A protein surface rich in methionine poses an awkward packing problem. Its side chains are greasy but flexible, so a binder has to cover a pliable patch while also accommodating the polar groups around it. The site here was of that kind, on an ArnR1-like winged helix-turn-helix domain-containing protein from Thermocladium. Every structure and every effect on binding described here was computed, not measured.

The target sequence, possibly a single domain of the protein: MEHVVQHVLTVLQFNSAVSKEHSIRVRDLARLINMGEDELRRIINDLSSNGYVELIDDAVFLTRKGMMRVMSKFS

The starting binder, a 76-residue miniprotein: SEAEKLLKEAEELKKDPNVTKKDAKKVMKKVKKAVKKGIKSALIKKILFTLLKVALKLGPDLFDKFFDYYKEVVSQ

Predicted complex (target, then binder):
């Protein structure tokens, strides 16, 4: 679970999904990471409830907190 | 190239345990000038991500300022 969460956040960062204007649709993100949409939605909902991402209009982007988490794992 | 030199400068800051806010701001000024000259965003994104890692060590206020600029650049 932790490795999957880190992978999702890393893919968002790599694709510069850091604002609503540059968010990635859940379907597109699922294809990028080769994951089922239902599983990805559960992960995204958990990340959103913890403040790491925002889900708006079925698209997701990293918050400041999410960006900080991605970076702490690579130091 | 100029972008490659800036990436090297940012990576050296990342490795430096004694890096200061002044050091990071100096490199960020160079990056801002390079972006104004039209240097490619792909390398600039990598440089800015590296500077964000440096700023994370230096404090939340500096991180916020660098993150605001990062978001501005990727919007272009």

The binder met the target with its third and fourth helices. Its Phe49, Leu52, Lys53, Leu56 and Phe63 lay over the target's Met67, Met68 and Met71, while its Phe67, Tyr70 and Lys71 gathered around target Val18. Binder Asp64 paired with target Arg64, and binder Lys45, Val74 and Ser75 reached the target loop bearing Ser16 and His22. Each design was made from the best one so far, called the template, and compared with it.

In the Y70G variant, the predicted association with the target was weaker than in the template. Tyr70, on binder helix 4, had rested against target Val18 and Met67, and with glycine there the binder could not be placed reliably. Glycine removes the whole ring and also tends to loosen a helix, so either effect could have contributed. The starting design remained the template.

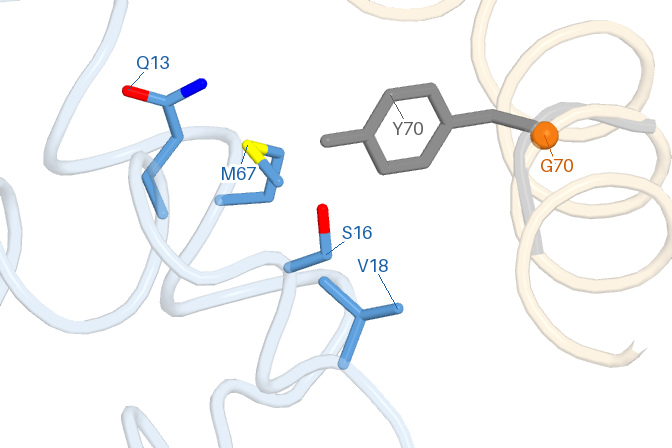
Y70G is shown near target Gln13, Ser16, Val18 and Met67, with the old side chain in gray, the new residue in orange and the target's residues in blue. These views use one predicted model apiece and draw its polar contacts as dashes; the text goes by what most predictions agree on, which may be fewer bonds.

When F67W was applied to the binder, predicted binding went up. On helix 4, tryptophan touched the same target residues as phenylalanine had, Val18, Arg64 and Met67, and elsewhere binder Lys45 gained a hydrogen bond to the backbone of target Phe14. The broader indole ring probably covered this surface more fully, including the hydrocarbon stem of the arginine. This design became the template.

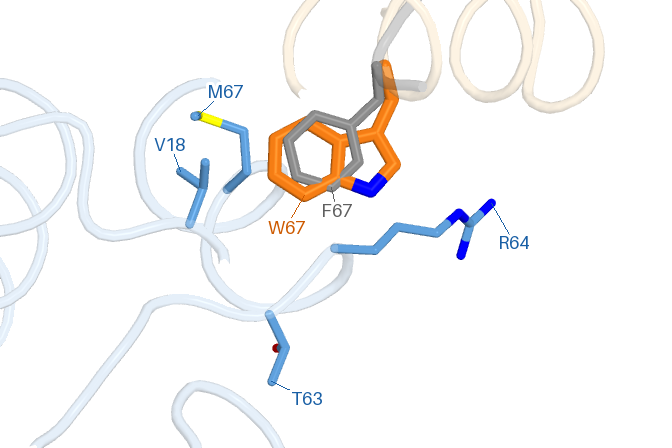
F67W is shown among target Val18, Thr63, Arg64 and Met67.

By the model's reckoning, the D64L variant was a weaker binder than the template. Asp64, on binder helix 4, had formed a salt bridge with target Arg64. Leucine could still lean on the arginine but offered nothing to its charge, and a new contact between binder Trp67 and target Thr63 apparently did not make up the difference. The aspartate stayed.

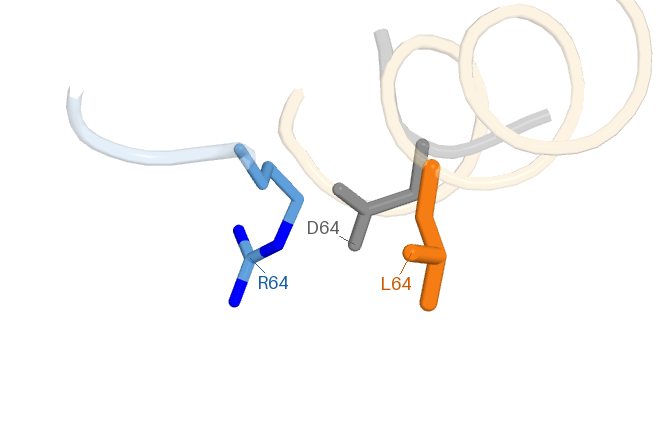
D64L is shown beside target Arg64.

Our calculations indicated that L52F, K53A and F63K together strongly disfavored complex formation. Binder Leu52 and Lys53, on helix 3, had both touched target Met71, while binder Phe63, on helix 4, had spanned target Arg64, Met68 and Met71. The variant had no dependable docking arrangement. Putting a lysine among methionines and beside an arginine was a plausible cause, although the simultaneous edits prevented assigning blame. The set was discarded.

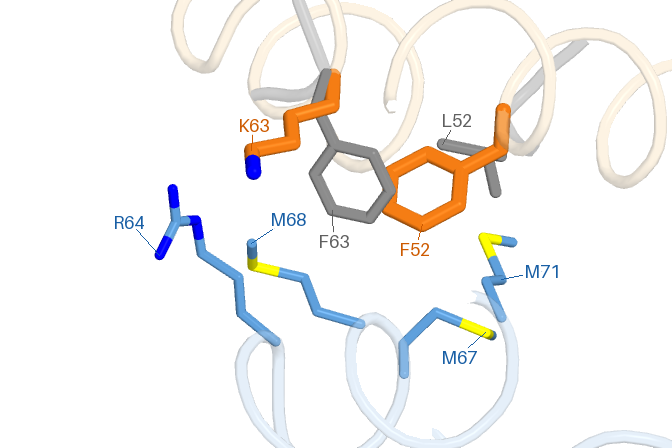
F63K and L52F are shown with the variant laid onto the earlier design's pose, near target Arg64, Met67, Met68 and Met71.

The predicted affinity conferred by K53A alone roughly equaled that of the template. The binder's lysine had lain against target Met71, which alanine only grazed. That contact therefore seemed to be worth little, suggesting that the preceding loss owed more to L52F, F63K or the combination. The template kept Lys53.

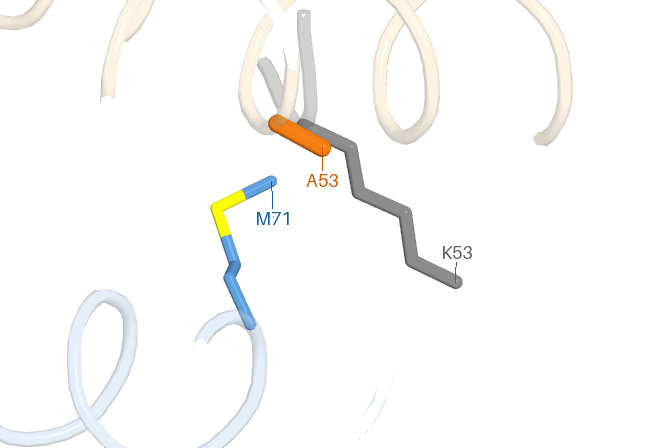
K53A is shown beside target Met71.

Computationally, the binder carrying L52I, Y70N and S75T bound far less favorably than the template. The original residues had touched target Met71, Met67 and His22, respectively, and after the edits the binder's position was too uncertain to read contacts from. Losing the ring of binder Tyr70 echoed Y70G, but this design could not separate that loss from the other changes. It was set aside.

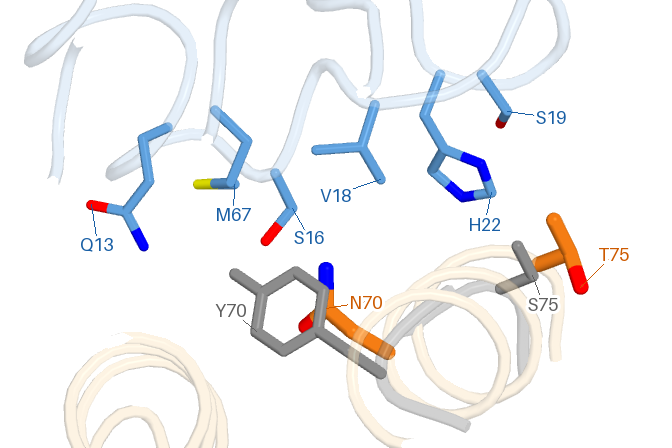
Y70N and S75T are shown with target Gln13, Ser16, Val18, Ser19, His22 and Met67.

In the L52E variant, the modelled hold on the target was weaker than in the template. Glutamate still reached target Met71 from helix 3, as leucine had, but binder Lys45 lost its hydrogen bond to the backbone of target Phe14. A carboxylate gives up favorable interactions with water when it lies against a nonpolar side chain, which may explain why keeping the contact was not enough. Leucine was retained.

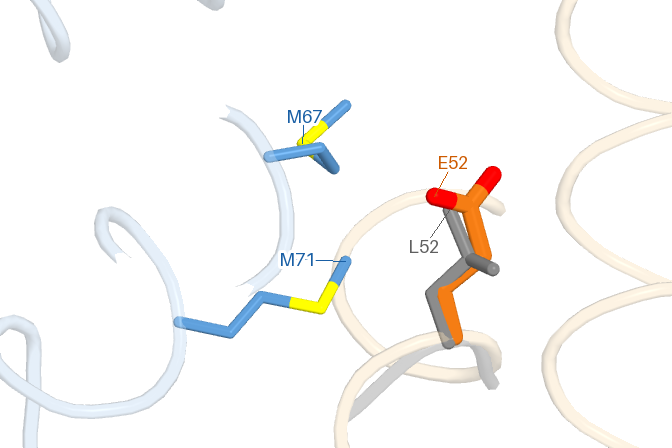
L52E is shown near target Met67 and Met71.

When K45N, F49L and F63H were applied together, predicted binding fell sharply. Binder Lys45 had hydrogen-bonded to target Ser16 and the Phe14 backbone, and binder Phe49, a turn along helix 3, had covered target Gln13, Met67, Val70 and Met71. Binder Phe63 had also lain on the methionine patch. No trustworthy complex emerged, perhaps because a polar link was shortened just as both phenyl rings gave way to smaller or more polar groups. The template was unchanged.

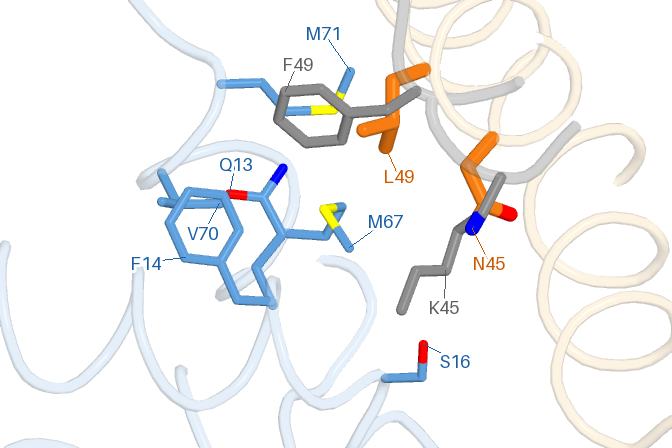
F49L and K45N are shown with target Gln13, Phe14, Ser16, Met67, Val70 and Met71.

The model rated the F49Y variant about as good a binder as the template. Tyrosine preserved the ring's contacts with target Gln13, Met67 and Met71, though not with target Val70. This partly polar setting seemed to accept a hydroxyl group without rewarding it, and the binder kept Phe49.

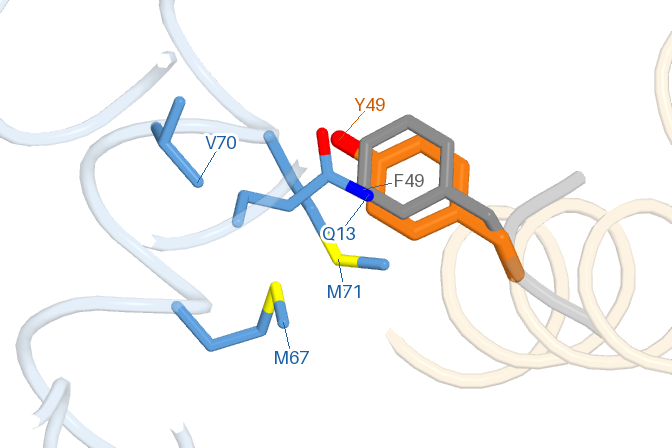
F49Y is shown among target Gln13, Met67, Val70 and Met71.

Our calculations indicated that L52I on its own disfavored complex formation. Isoleucine still touched target Met71, but other links disappeared: binder Phe63 with target Met71, binder Tyr70 with target Met67, and the hydrogen bond from binder Lys45 to target Phe14. Isoleucine is as large and greasy as leucine but branches closer to the backbone, so its shape may have shifted how the helices sat. The edit was dropped.

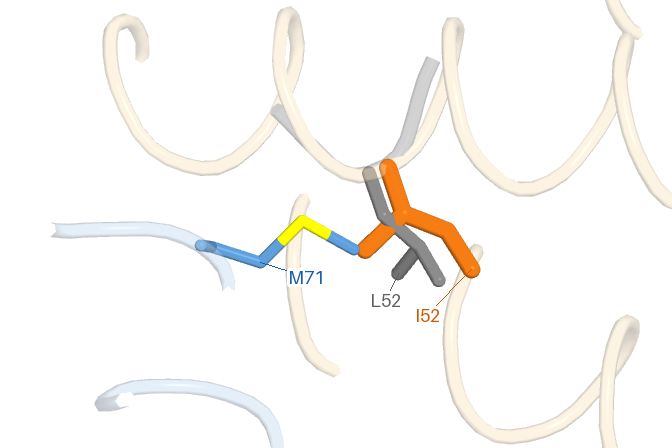
L52I is shown beside target Met71.

The expected affinity with K45H, F49V and D64L was about level with the template's. Binder His45 kept the hydrogen bond to target Ser16 but not to Phe14, binder Val49 reached only target Met71, and binder Leu64 touched target Arg64 without a salt bridge. Meanwhile, binder Phe63, Trp67 and Val74 gained contacts with target Met67, Thr63 and Val18, respectively. That repacking may have offset the losses. Since D64L alone had been unfavorable, the result warned against judging a combination by one member. These edits were not carried forward.

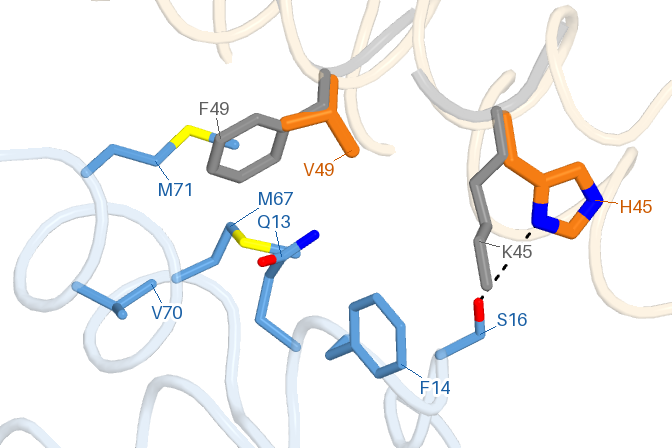
F49V and K45H are shown with target Gln13, Phe14, Ser16, Met67, Val70 and Met71.

Computationally, the binder carrying S75T bound more favorably than the template. Near the end of binder helix 4, serine had rested against target His22. Threonine kept that contact and added a backbone hydrogen bond with the same histidine, possibly because its extra methyl group settled the helix end against the loop. An edit once part of a much poorer combination thus helped in isolation, and it joined F67W in the template.

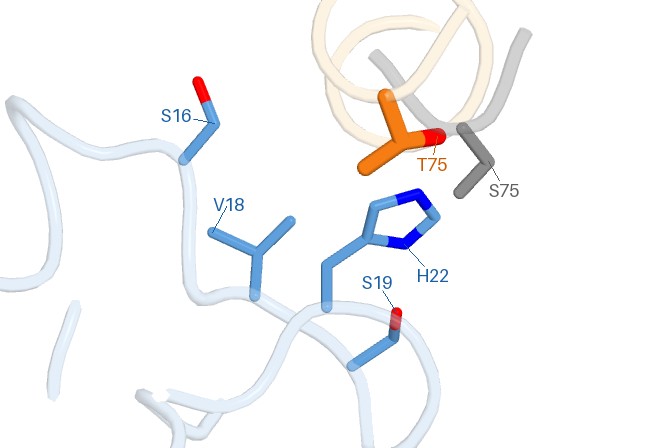
S75T is shown near target Ser16, Val18, Ser19 and His22.

In the E12A variant, the computed association was about as strong as in the template. Position 12 lay on binder helix 1, where neither glutamate nor alanine made lasting contact with the target. Removing a charge there appeared to matter little, and the edit was not kept.

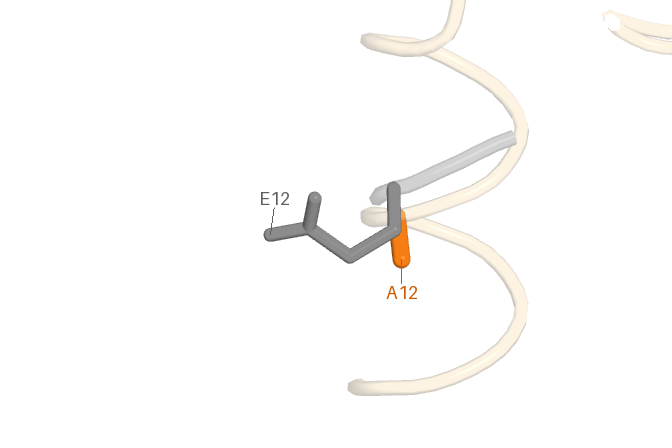
E12A is shown on the binder, with no target residue close enough to be drawn.

When L56F was applied, predicted binding stayed essentially flat. Leucine on binder helix 3 had touched only target Met68, whereas phenylalanine also reached target Met71 and Ser72, and binder Trp67 picked up target Thr63. The contacts did not explain why this wider coverage brought no gain. The template stayed as it was.

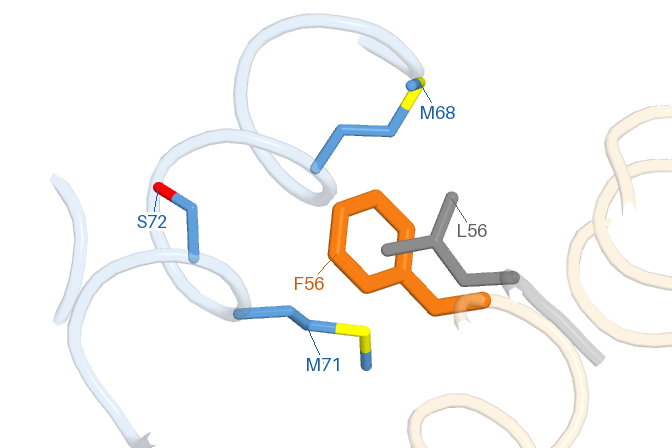
L56F is shown with target Met68, Met71 and Ser72.

By the model's reckoning, the variant with K53L, L56F and K71V was a stronger binder than the template. Binder Lys53 had touched target Met71 and, in this template, hydrogen-bonded to the backbone of target Phe74; leucine made nonpolar contact with both. Binder Phe56 again spread over target Met68, Met71 and Ser72, and binder Val71 took over the lysine's contact with target Val18. Elsewhere, binder Trp67 gained target Thr63 and binder Phe49 lost target Val70.

Replacing charged, flexible lysines beside greasy target residues plausibly made the surface easier to bury. L56F alone had been neutral, so the gain seemed to need at least one of the lysine replacements, but no single edit could be credited. All three entered the template.

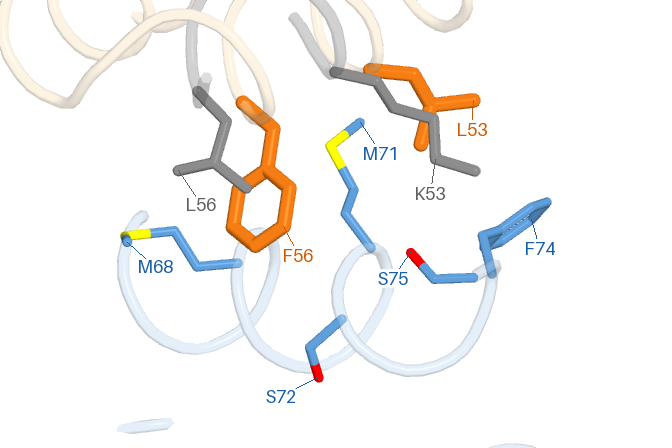
L56F and K53L are shown near the target's Met68, Met71, Ser72, Phe74 and Ser75.

Our calculations indicated that F56L, L62N and V74I heavily disfavored complex formation. Binder Leu56 retained target Met68 but let go of Met71 and Ser72. On helix 4, binder position 62 had no persistent target contact before or after, and binder Ile74 touched target Ser16 as valine had. A hydrogen bond between binder Tyr70 and target Gln13 also vanished. These changes did not clearly account for so large a drop; asparagine may also have disturbed the binder's own packing. None of the edits was adopted.

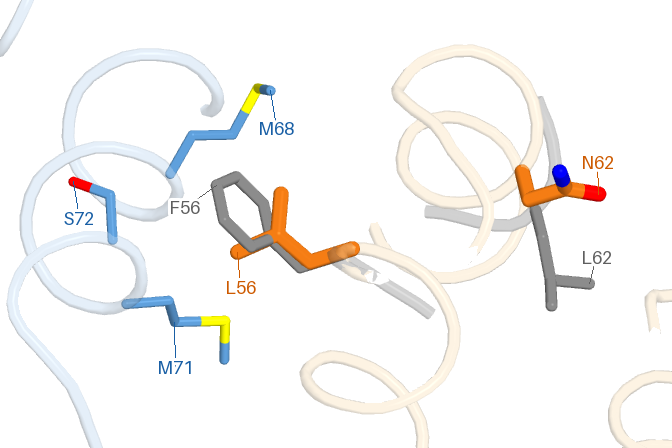
F56L and L62N are shown with target Met68, Met71 and Ser72.

The modelled affinity conferred by K32E roughly matched that of the template. This edit reversed a charge on binder helix 2, but neither side chain engaged the target steadily, which probably explained the indifference. The lysine stayed.

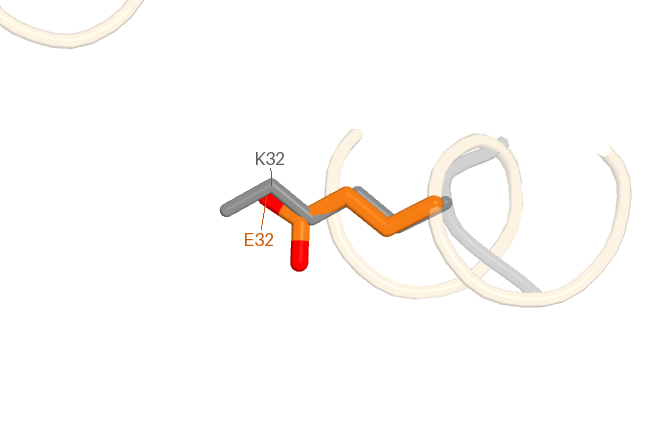
K32E is shown on the binder, without any target residue near enough to appear.

Computationally, the binder carrying K21E bound comparably to the template. This position also belonged to binder helix 2 and lacked a regular partner on the target with either charge. Together with K32E, it suggested little sensitivity to single charge reversals on that helix. The template was again retained.

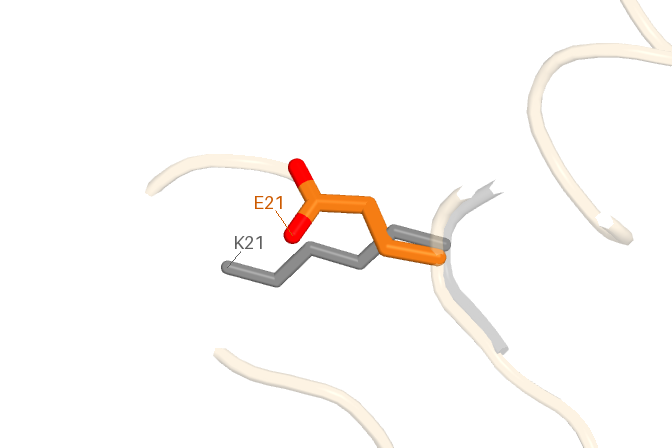
K21E is shown on the binder, with no target residue within drawing range.

In the variant combining F49I, F56Q and W67I, the predicted association was far weaker than in the template. Binder Phe49 had covered target Gln13, Met67, Met71 and Phe74; binder Phe56 had covered target Met68, Met71 and Ser72; and binder Trp67 had spanned target Val18, Thr63, Arg64 and Met67. Without these rings, no convincing placement was found. Stripping so much aromatic surface from both helices was the likely cause, though each edit's share was unknown. The design was not kept.

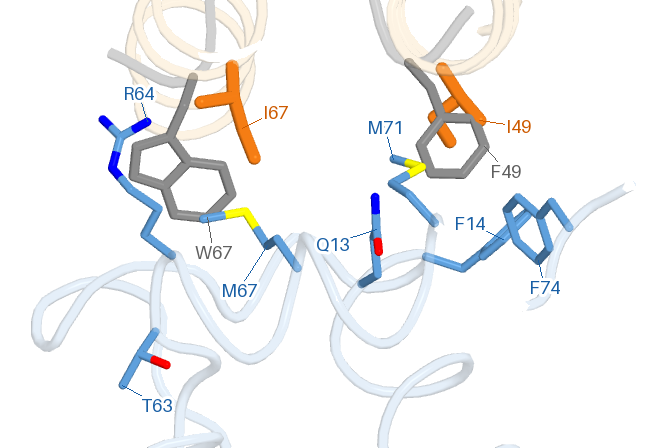
W67I and F49I are shown among target Gln13, Phe14, Thr63, Arg64, Met67, Met71 and Phe74.

The best design overall carried K53L, L56F, F67W, K71V and S75T. It was predicted to bind far better than the starting design, and its interface was modelled with confidence.

Its sequence: SEAEKLLKEAEELKKDPNVTKKDAKKVMKKVKKAVKKGIKSALIKKILFTLLLVAFKLGPDLFDKFWDYYVEVVTQ

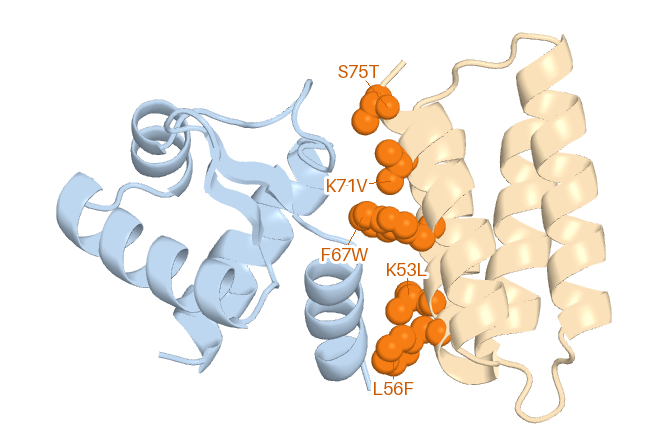
The whole final complex is shown with the target in pale blue, the binder in pale orange and the side chains that differ from the start as orange spheres.

For this target, the predictions favored a broad nonpolar face over its Met67, Met68 and Met71, supplied by binder Phe49, Leu52, Leu53, Phe56 and Phe63, with Trp67 and Tyr70 alongside. The clearest preferences on the binder were tryptophan over phenylalanine at 67, leucine over isoleucine or glutamate at 52, and tyrosine over glycine at 70. Position 49 was more forgiving, accepting tyrosine and, in one combination, valine. Binder Leu53, Phe56 and Val71 were favored as a group, the valine lying against target Val18.

Around that face, the predictions favored matched polar partners: binder Asp64 for target Arg64, and binder Thr75 for target His22. The best design also kept binder Lys45 bonded to target Phe14 and Ser16, though that position was never edited alone. The changes to avoid, by these predictions, were charge or branching near the backbone at binder position 52, loss of the ring at 70, uncompensated loss of the salt bridge, and replacement of several large interface rings at once. The charge edits tried on binder helices 1 and 2 offered no predicted advantage.